The binder covers an acid-rich face of a DUF2508 domain-containing protein from Cohnella, formed mainly by two helices and the short loop between them. Nonpolar and aromatic side chains lie among the acids. The binder is an antibody Fv.

Target (possibly one domain of the protein): MKWVKENVPQTALSAEQRRLVEDIRKAEQELTEAEWRFHHALGEDYVDYAVYCLEAAEKKLDMLLKQAKWHWGRHAALAEKEGAG

Starting binder: VH: EVQLVQSGAEVKKPGESLKISCKGSGYIYSVNFIGWVRQMPGKGLEWMGIISLRISDIRYSPSFQGQVTISADKSISTAYLQWSSLKASDTAMYYCARLNLKGRRYRLDIWGQGTMVTVSS VL: DIQMTQSPSTLSASVGDRVTITCRASQSISNYLAWYQQRPGKAPKLLIYKASNLQSGVPSRFSGSGSGTEFTLTISSLQPDDFATYYCQHLNLSTLWFTFGQGTKVEIK

H: and L: mark the binder's heavy and light chains, and residues without a prefix are the target's. Numbering runs sequentially along each chain. Nothing here is measured in a lab: every structure and outcome is a computed prediction. Each mutant is made from the running best, initially the starting binder, and compared with it.

Is the H:R54S mutant an improvement over the running best?

Result: No, it is a predicted step backward. In CDR-H2, H:Arg54 lies against Leu31, Thr32 and Glu35 and forms a salt bridge with Glu35. Serine has neither the reach nor the charge to do this, which plausibly explains the loss, although the mutant cannot be placed reliably on the target.

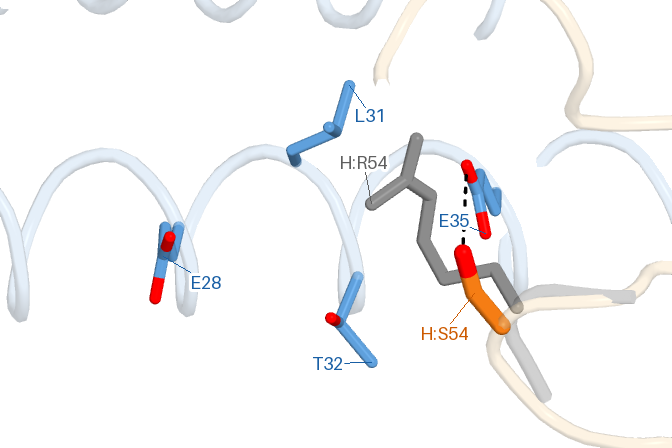
The H:R54S site near Glu28, Leu31, Thr32 and Glu35, with the old side chain gray, the new one orange and target residues blue. Only one of the repeated predictions is pictured each time, with dashes for its possible hydrogen bonds; the description keeps to bonds found in a majority of the models.

Would the double mutant H:I55R with H:G103P bind more weakly than the running best, or more strongly?

Result: More weakly, the prediction says. H:Ile55 in CDR-H2 rests on Glu35, Trp36 and His39, while the backbone of H:Gly103 in CDR-H3 hydrogen-bonds to Glu55. Arginine puts a charge against the tryptophan, and proline stiffens the loop and removes a backbone NH. Either could be responsible, and no dependable structure emerges to show the new contacts.

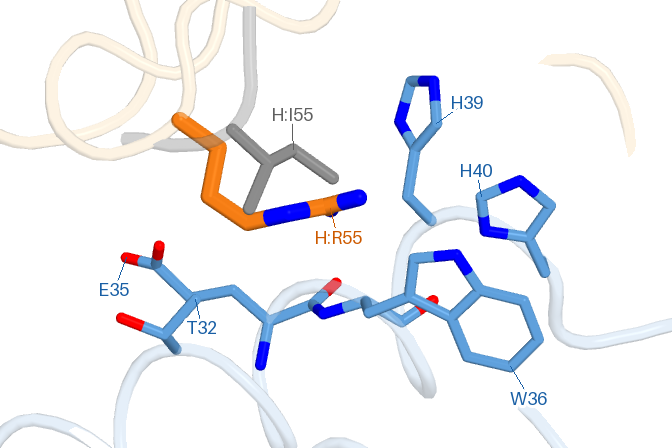
The H:I55R site with Thr32, Glu35, Trp36, His39 and His40.

How do H:Y106F and L:L96M together alter the interaction with the target?

Result: The predicted interaction is diminished. H:Tyr106 in CDR-H3 hydrogen-bonds to Asp48 and touches Val51, and phenylalanine keeps only the Val51 contact. In CDR-L3, methionine meets Phe38 as leucine does. The binder also shifts, parting H:Leu101 from Val51 and L:Tyr32 from Glu44. The missing hydroxyl is a suspect, but this pair cannot isolate it.

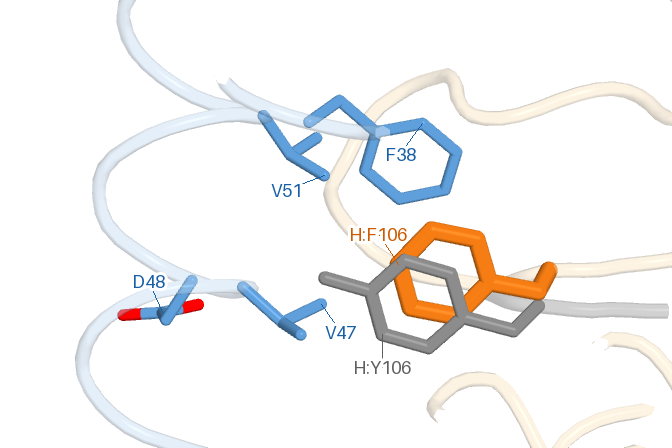
The H:Y106F site with Phe38, Val47, Asp48 and Val51.

Should H:Y29M be avoided?

Result: Not necessarily; it is predicted to be neutral. H:Tyr29 in CDR-H1 only grazes Met1, Glu58, Leu61 and Leu65. Flexible, nonpolar methionine settles against Leu61, but this one peripheral contact apparently adds little. The starting binder remains the running best.

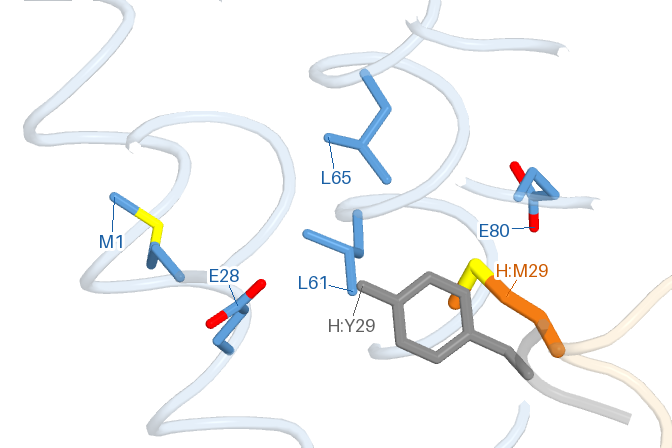
The H:Y29M site with target residues including Met1, Leu61 and Leu65.

Should the L:Y32D mutant be expected to bind worse than the running best?

Result: No, about the same. L:Tyr32 in CDR-L1 leans on Glu44, whereas the shorter aspartate makes no lasting contact with the target. Elsewhere, H:Arg59 gains a hydrogen bond to His39. The tyrosine's contact seems dispensable, but with no gain the mutation is not kept.

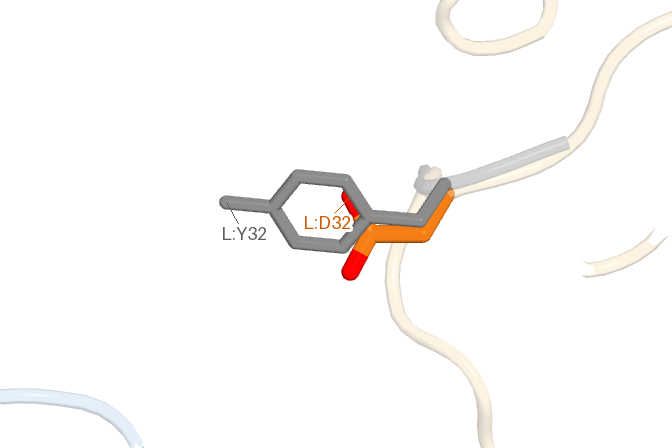
The L:Y32D site, with the old binder superimposed on the new pose and no target residue near enough to draw.

Claim: H:R59S with L:L96S makes a better binder than the running best. Agree or disagree?

Result: Disagree; it is predicted to bind worse. H:Arg59 in CDR-H2 hydrogen-bonds to the backbone of His39, and L:Leu96 covers neighbouring Phe38. Two small serines probably leave this end of the helix poorly held. The mutant's position on the target is uncertain, and neither mutation can be blamed alone.

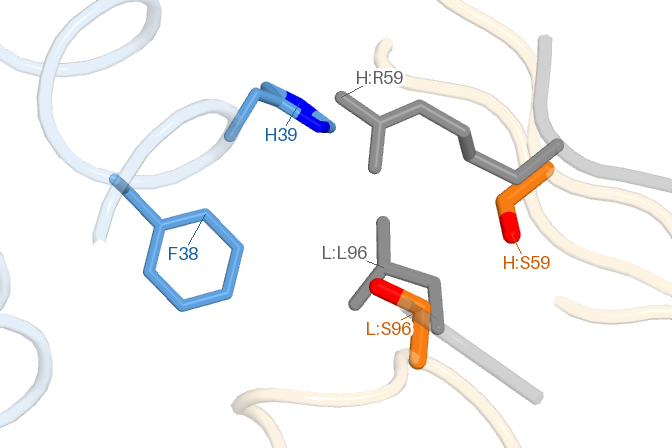
The L:L96S and H:R59S sites with Phe38 and His39.

Does H:S30I improve on the running best?

Result: Yes, it is a predicted improvement. H:Ser30 in CDR-H1 has no stable contact with the target. Isoleucine nestles against Glu58, Leu61 and Asp62, and its backbone hydrogen-bonds to Glu58. Next door, H:Val31 gains its own backbone bond to Glu58 and contacts with Leu31 and Glu35.

The larger nonpolar side chain appears to seat the loop on the second helix, outweighing lost contacts of H:Phe33 with Glu35 and H:Ile55 with His39. This mutant becomes the running best.

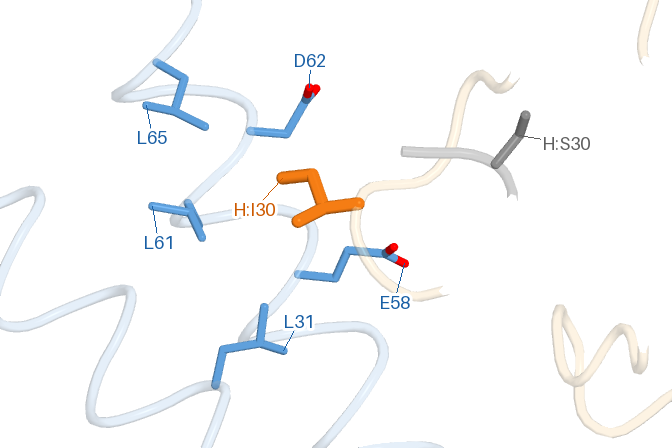
The H:S30I site with Leu31, Glu58, Leu61, Asp62 and Leu65, the old binder superimposed on the new pose.

Would H:R54W with H:Y106H weaken binding or strengthen it?

Result: Weaken it, according to the prediction. Tryptophan spreads over Glu28, Leu31, Thr32, Glu35 and Leu61 and keeps the hydrogen bond that H:Arg54 now makes to Thr32. It gives up the Glu35 salt bridge and a bond to the Glu28 backbone. Histidine loses the tyrosine's bond to Asp48 and only brushes Val51, which H:Leu101 and H:Arg104 also leave. Wider coverage apparently fails to repay these combined losses.

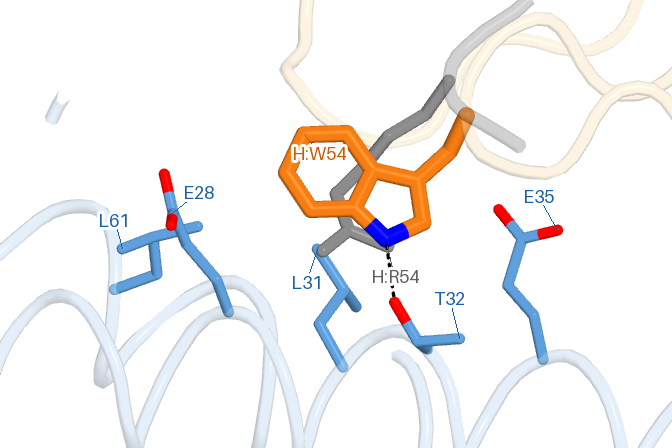
The H:R54W site with Glu28, Leu31, Thr32, Glu35 and Leu61.

What does H:R54I do to the interaction?

Result: The predicted interaction is greatly diminished. Isoleucine is nonpolar enough to suit Leu31, but its side chain cannot replace the arginine's bonds to Glu28, Thr32 and Glu35. No trustworthy bound arrangement is found. As with serine, the likely explanation is that this spot needs a long, positively charged hydrogen-bond donor.

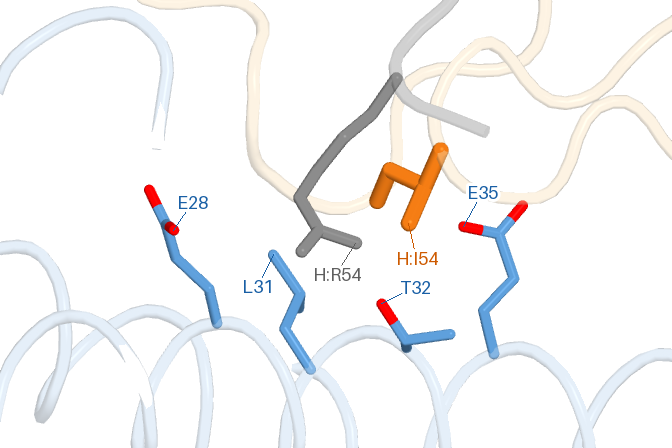
The H:R54I site with Glu28, Leu31, Thr32 and Glu35.

Should H:Y106F on its own be avoided?

Result: Yes, predicted binding drops sharply. Phenylalanine touches Val51 and now Phe38, but cannot hydrogen-bond to Asp48, which forms a salt bridge with H:Arg104 instead. H:Leu101 leaves Val51, and H:Ile30 loses its Glu58 bond and Asp62 contact. Since only a hydroxyl is removed, the tyrosine's bond to Asp48 seems to help position the wider interface.

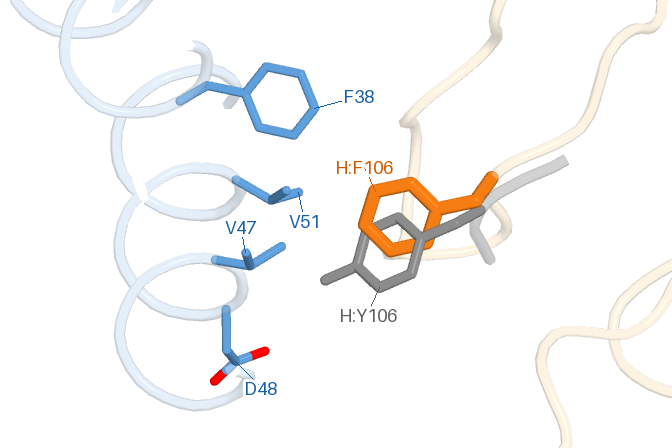
The H:Y106F site with Phe38, Val47, Asp48 and Val51.

Is the mutant carrying H:D57E and H:I58T expected to bind worse than the running best?

Result: No, it is expected to bind better. H:Asp57 in CDR-H2 touches Trp36 and His39 and hydrogen-bonds to His39. The longer glutamate keeps both contacts, extends to His40 and bonds to His39 through its backbone. H:Thr58 just skims His39, where isoleucine has no regular contact.

H:Phe33 gains a contact with Leu54, H:Ser52 with His39 and H:Ile55 with Thr32, while a few others lapse, including the bond from H:Arg54 to Glu28. Extra reach toward the histidines may help, but the credit belongs to the pair. Both mutations are carried forward.

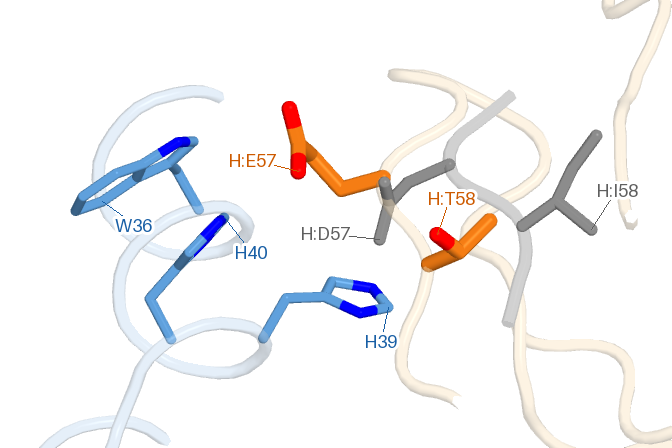
The H:D57E and H:I58T sites with Trp36, His39 and His40.

Claim: H:F33L gives a better binder than the running best. Agree or disagree?

Result: Disagree; the two are predicted to be about equal. H:Phe33 in CDR-H1 meets Phe38, His39 and Leu54. Leucine keeps only Phe38, and H:Arg54 loses some packing against Glu35. Nonpolar cover for Phe38 may be all this position needs to supply. The running best keeps its phenylalanine.

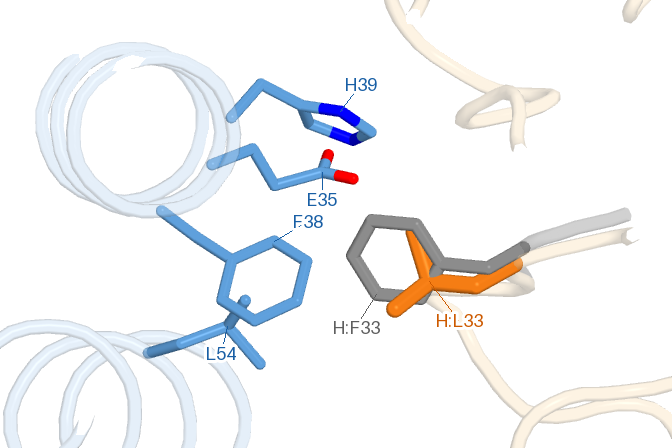
The H:F33L site with Glu35, Phe38, His39 and Leu54.

Is H:I55L an improvement over the running best?

Result: No, the prediction makes it a step backward. H:Ile55 fits against Thr32, Glu35 and Trp36, while leucine retains only Glu35. H:Arg54 regains its Glu28 bond, but H:Glu57 leaves His40, L:Leu96 leaves Val47, and L:Ser94 loses a backbone bond with Gly43. The two side chains are equal in size, so isoleucine's branching close to the backbone is probably what fits here.

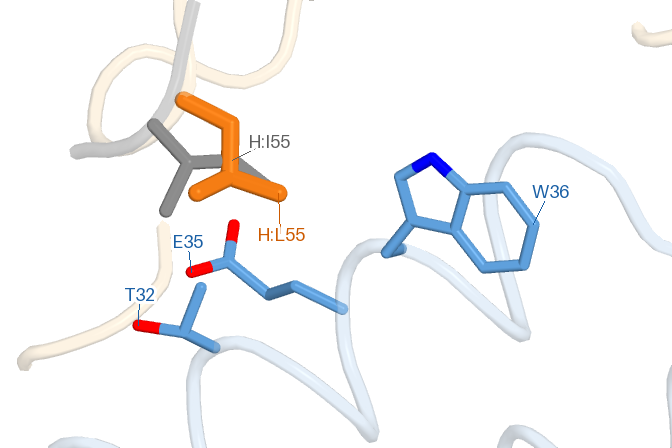
The H:I55L site with Thr32, Glu35 and Trp36.

Would the H:R54V mutant bind more weakly or more strongly?

Result: Much more weakly, by prediction. Valine still touches Thr32 and Glu35, but the salt bridge, the Thr32 hydrogen bond and the Leu31 contact are gone. The binder moves: H:Asn32 picks up bonds to Glu35 and Glu58, while H:Ile30 loses its Glu58 bond and its hold on Leu61 and Asp62. This suggests that the arginine anchors the binder well beyond its own contacts.

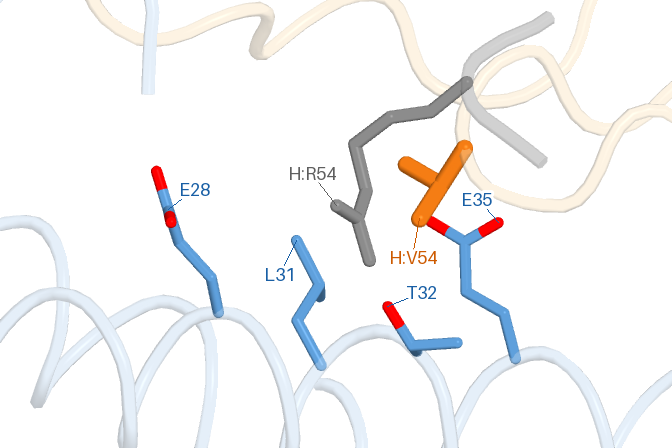
The H:R54V site with Glu28, Leu31, Thr32 and Glu35.

How does H:S52D change the interaction?

Result: The predicted interaction is enhanced. H:Ser52 in CDR-H2 hydrogen-bonds to Glu35 and touches His39. Aspartate bonds to His39 instead, at the price of placing a negative charge beside Glu35. H:Arg54 recovers its Glu28 bond, H:Arg104 meets Asp48 and L:Tyr32 meets Glu44, while H:Val31 and H:Phe33 leave Leu54 and H:Arg54 packs less on Thr32.

The contacts do not fully explain the gain. Perhaps the histidine bond outweighs a repulsion softened by nearby H:Arg54. This mutant is the new running best.

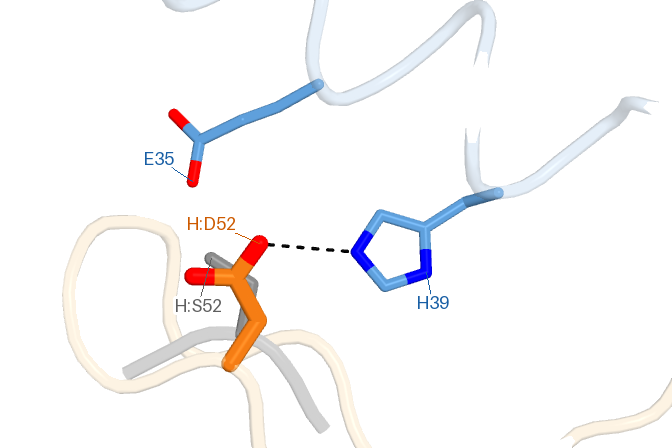
The H:S52D site with Glu35 and His39.

Should the combination of H:D52S and H:R104K be avoided?

Result: Yes, predicted binding drops. Serine returns to Glu35 and gives up the His39 bond. In CDR-H3, H:Arg104 lies across Asp48, Val51 and Tyr52 and hydrogen-bonds to Tyr52. Lysine keeps Tyr52 and forms a salt bridge with Asp48 but loses Val51, while H:Tyr106 loses its own bond to Asp48. Restoring serine undoes the previous gain and could explain the drop by itself, so lysine's effect stays uncertain.

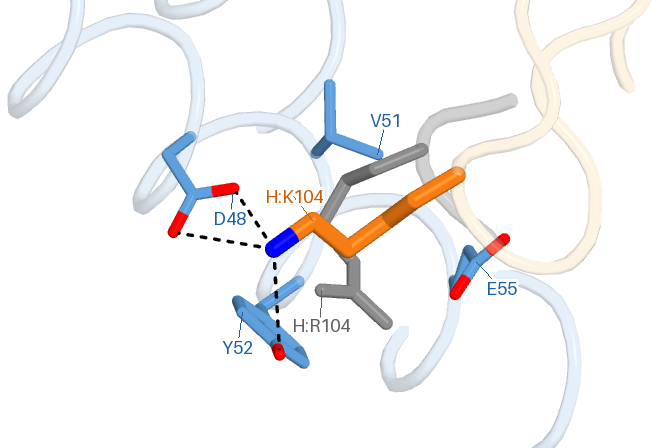
The H:R104K site with Asp48, Val51, Tyr52 and Glu55.

Is L:S94G expected to bind worse than the running best?

Result: Yes, it is predicted to be worse. L:Ser94 in CDR-L3 sits against Leu42 and hydrogen-bonds to the backbone of Gly43 in the target's connecting loop. Glycine makes only glancing contact with Ala41 and Val47, and packing is also lost between H:Asp52 and His39 and between H:Arg104 and Val51. Removing the hydroxyl and adding flexibility probably loosens the light chain's grip.

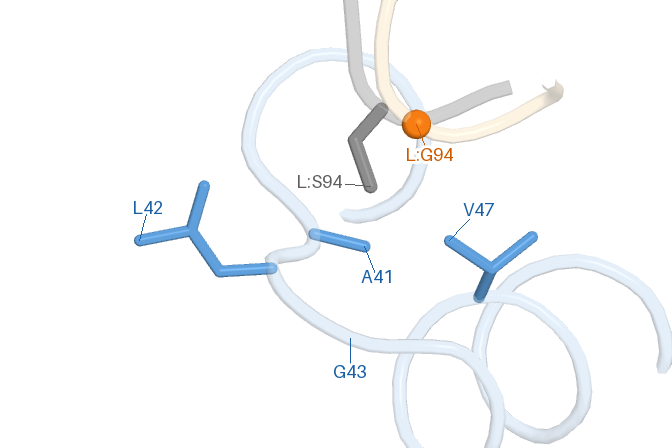
The L:S94G site with Ala41, Leu42, Gly43 and Val47.

The overall best carries H:S30I, H:S52D, H:D57E and H:I58T. It is predicted to bind far better than the starting binder, with a confidently modelled interface.

Final binder: VH: EVQLVQSGAEVKKPGESLKISCKGSGYIYIVNFIGWVRQMPGKGLEWMGIIDLRISETRYSPSFQGQVTISADKSISTAYLQWSSLKASDTAMYYCARLNLKGRRYRLDIWGQGTMVTVSS VL: DIQMTQSPSTLSASVGDRVTITCRASQSISNYLAWYQQRPGKAPKLLIYKASNLQSGVPSRFSGSGSGTEFTLTISSLQPDDFATYYCQHLNLSTLWFTFGQGTKVEIK

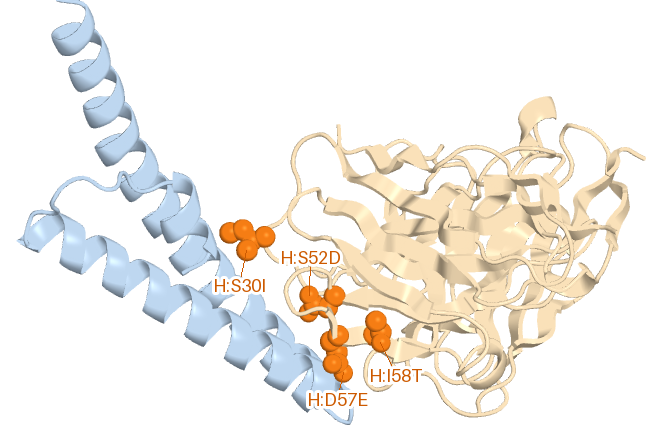
The whole final complex, with the target pale blue, the binder pale orange and side chains that differ from the start as orange spheres.

For this target, the predictions favor two anchors above all: arginine at H:54, bonding to Glu28, Thr32 and Glu35, and tyrosine at H:106, offering its hydroxyl to Asp48. They also favor isoleucine at H:30 against Leu61, with the adjoining backbone bonded to Glu58, and isoleucine at H:55 against Trp36. Around His39 they prefer aspartate at H:52, and glutamate at H:57 paired with threonine at H:58. Serine at L:94 holds the connecting loop.

Nonpolar residues at H:33, H:101 and L:96 cover Phe38, and H:Arg59, H:Gly103 and H:Arg104 add hydrogen bonds, though of these only H:33 is tested alone. That position, H:29 and L:32 each tolerate the substitution tried. The predictions argue against short, uncharged side chains at H:54, glycine at L:94, and the seemingly mild swaps to phenylalanine at H:106 and leucine at H:55. Nor do they support rejecting an acidic residue merely because the surface is acidic, when a histidine is within its reach.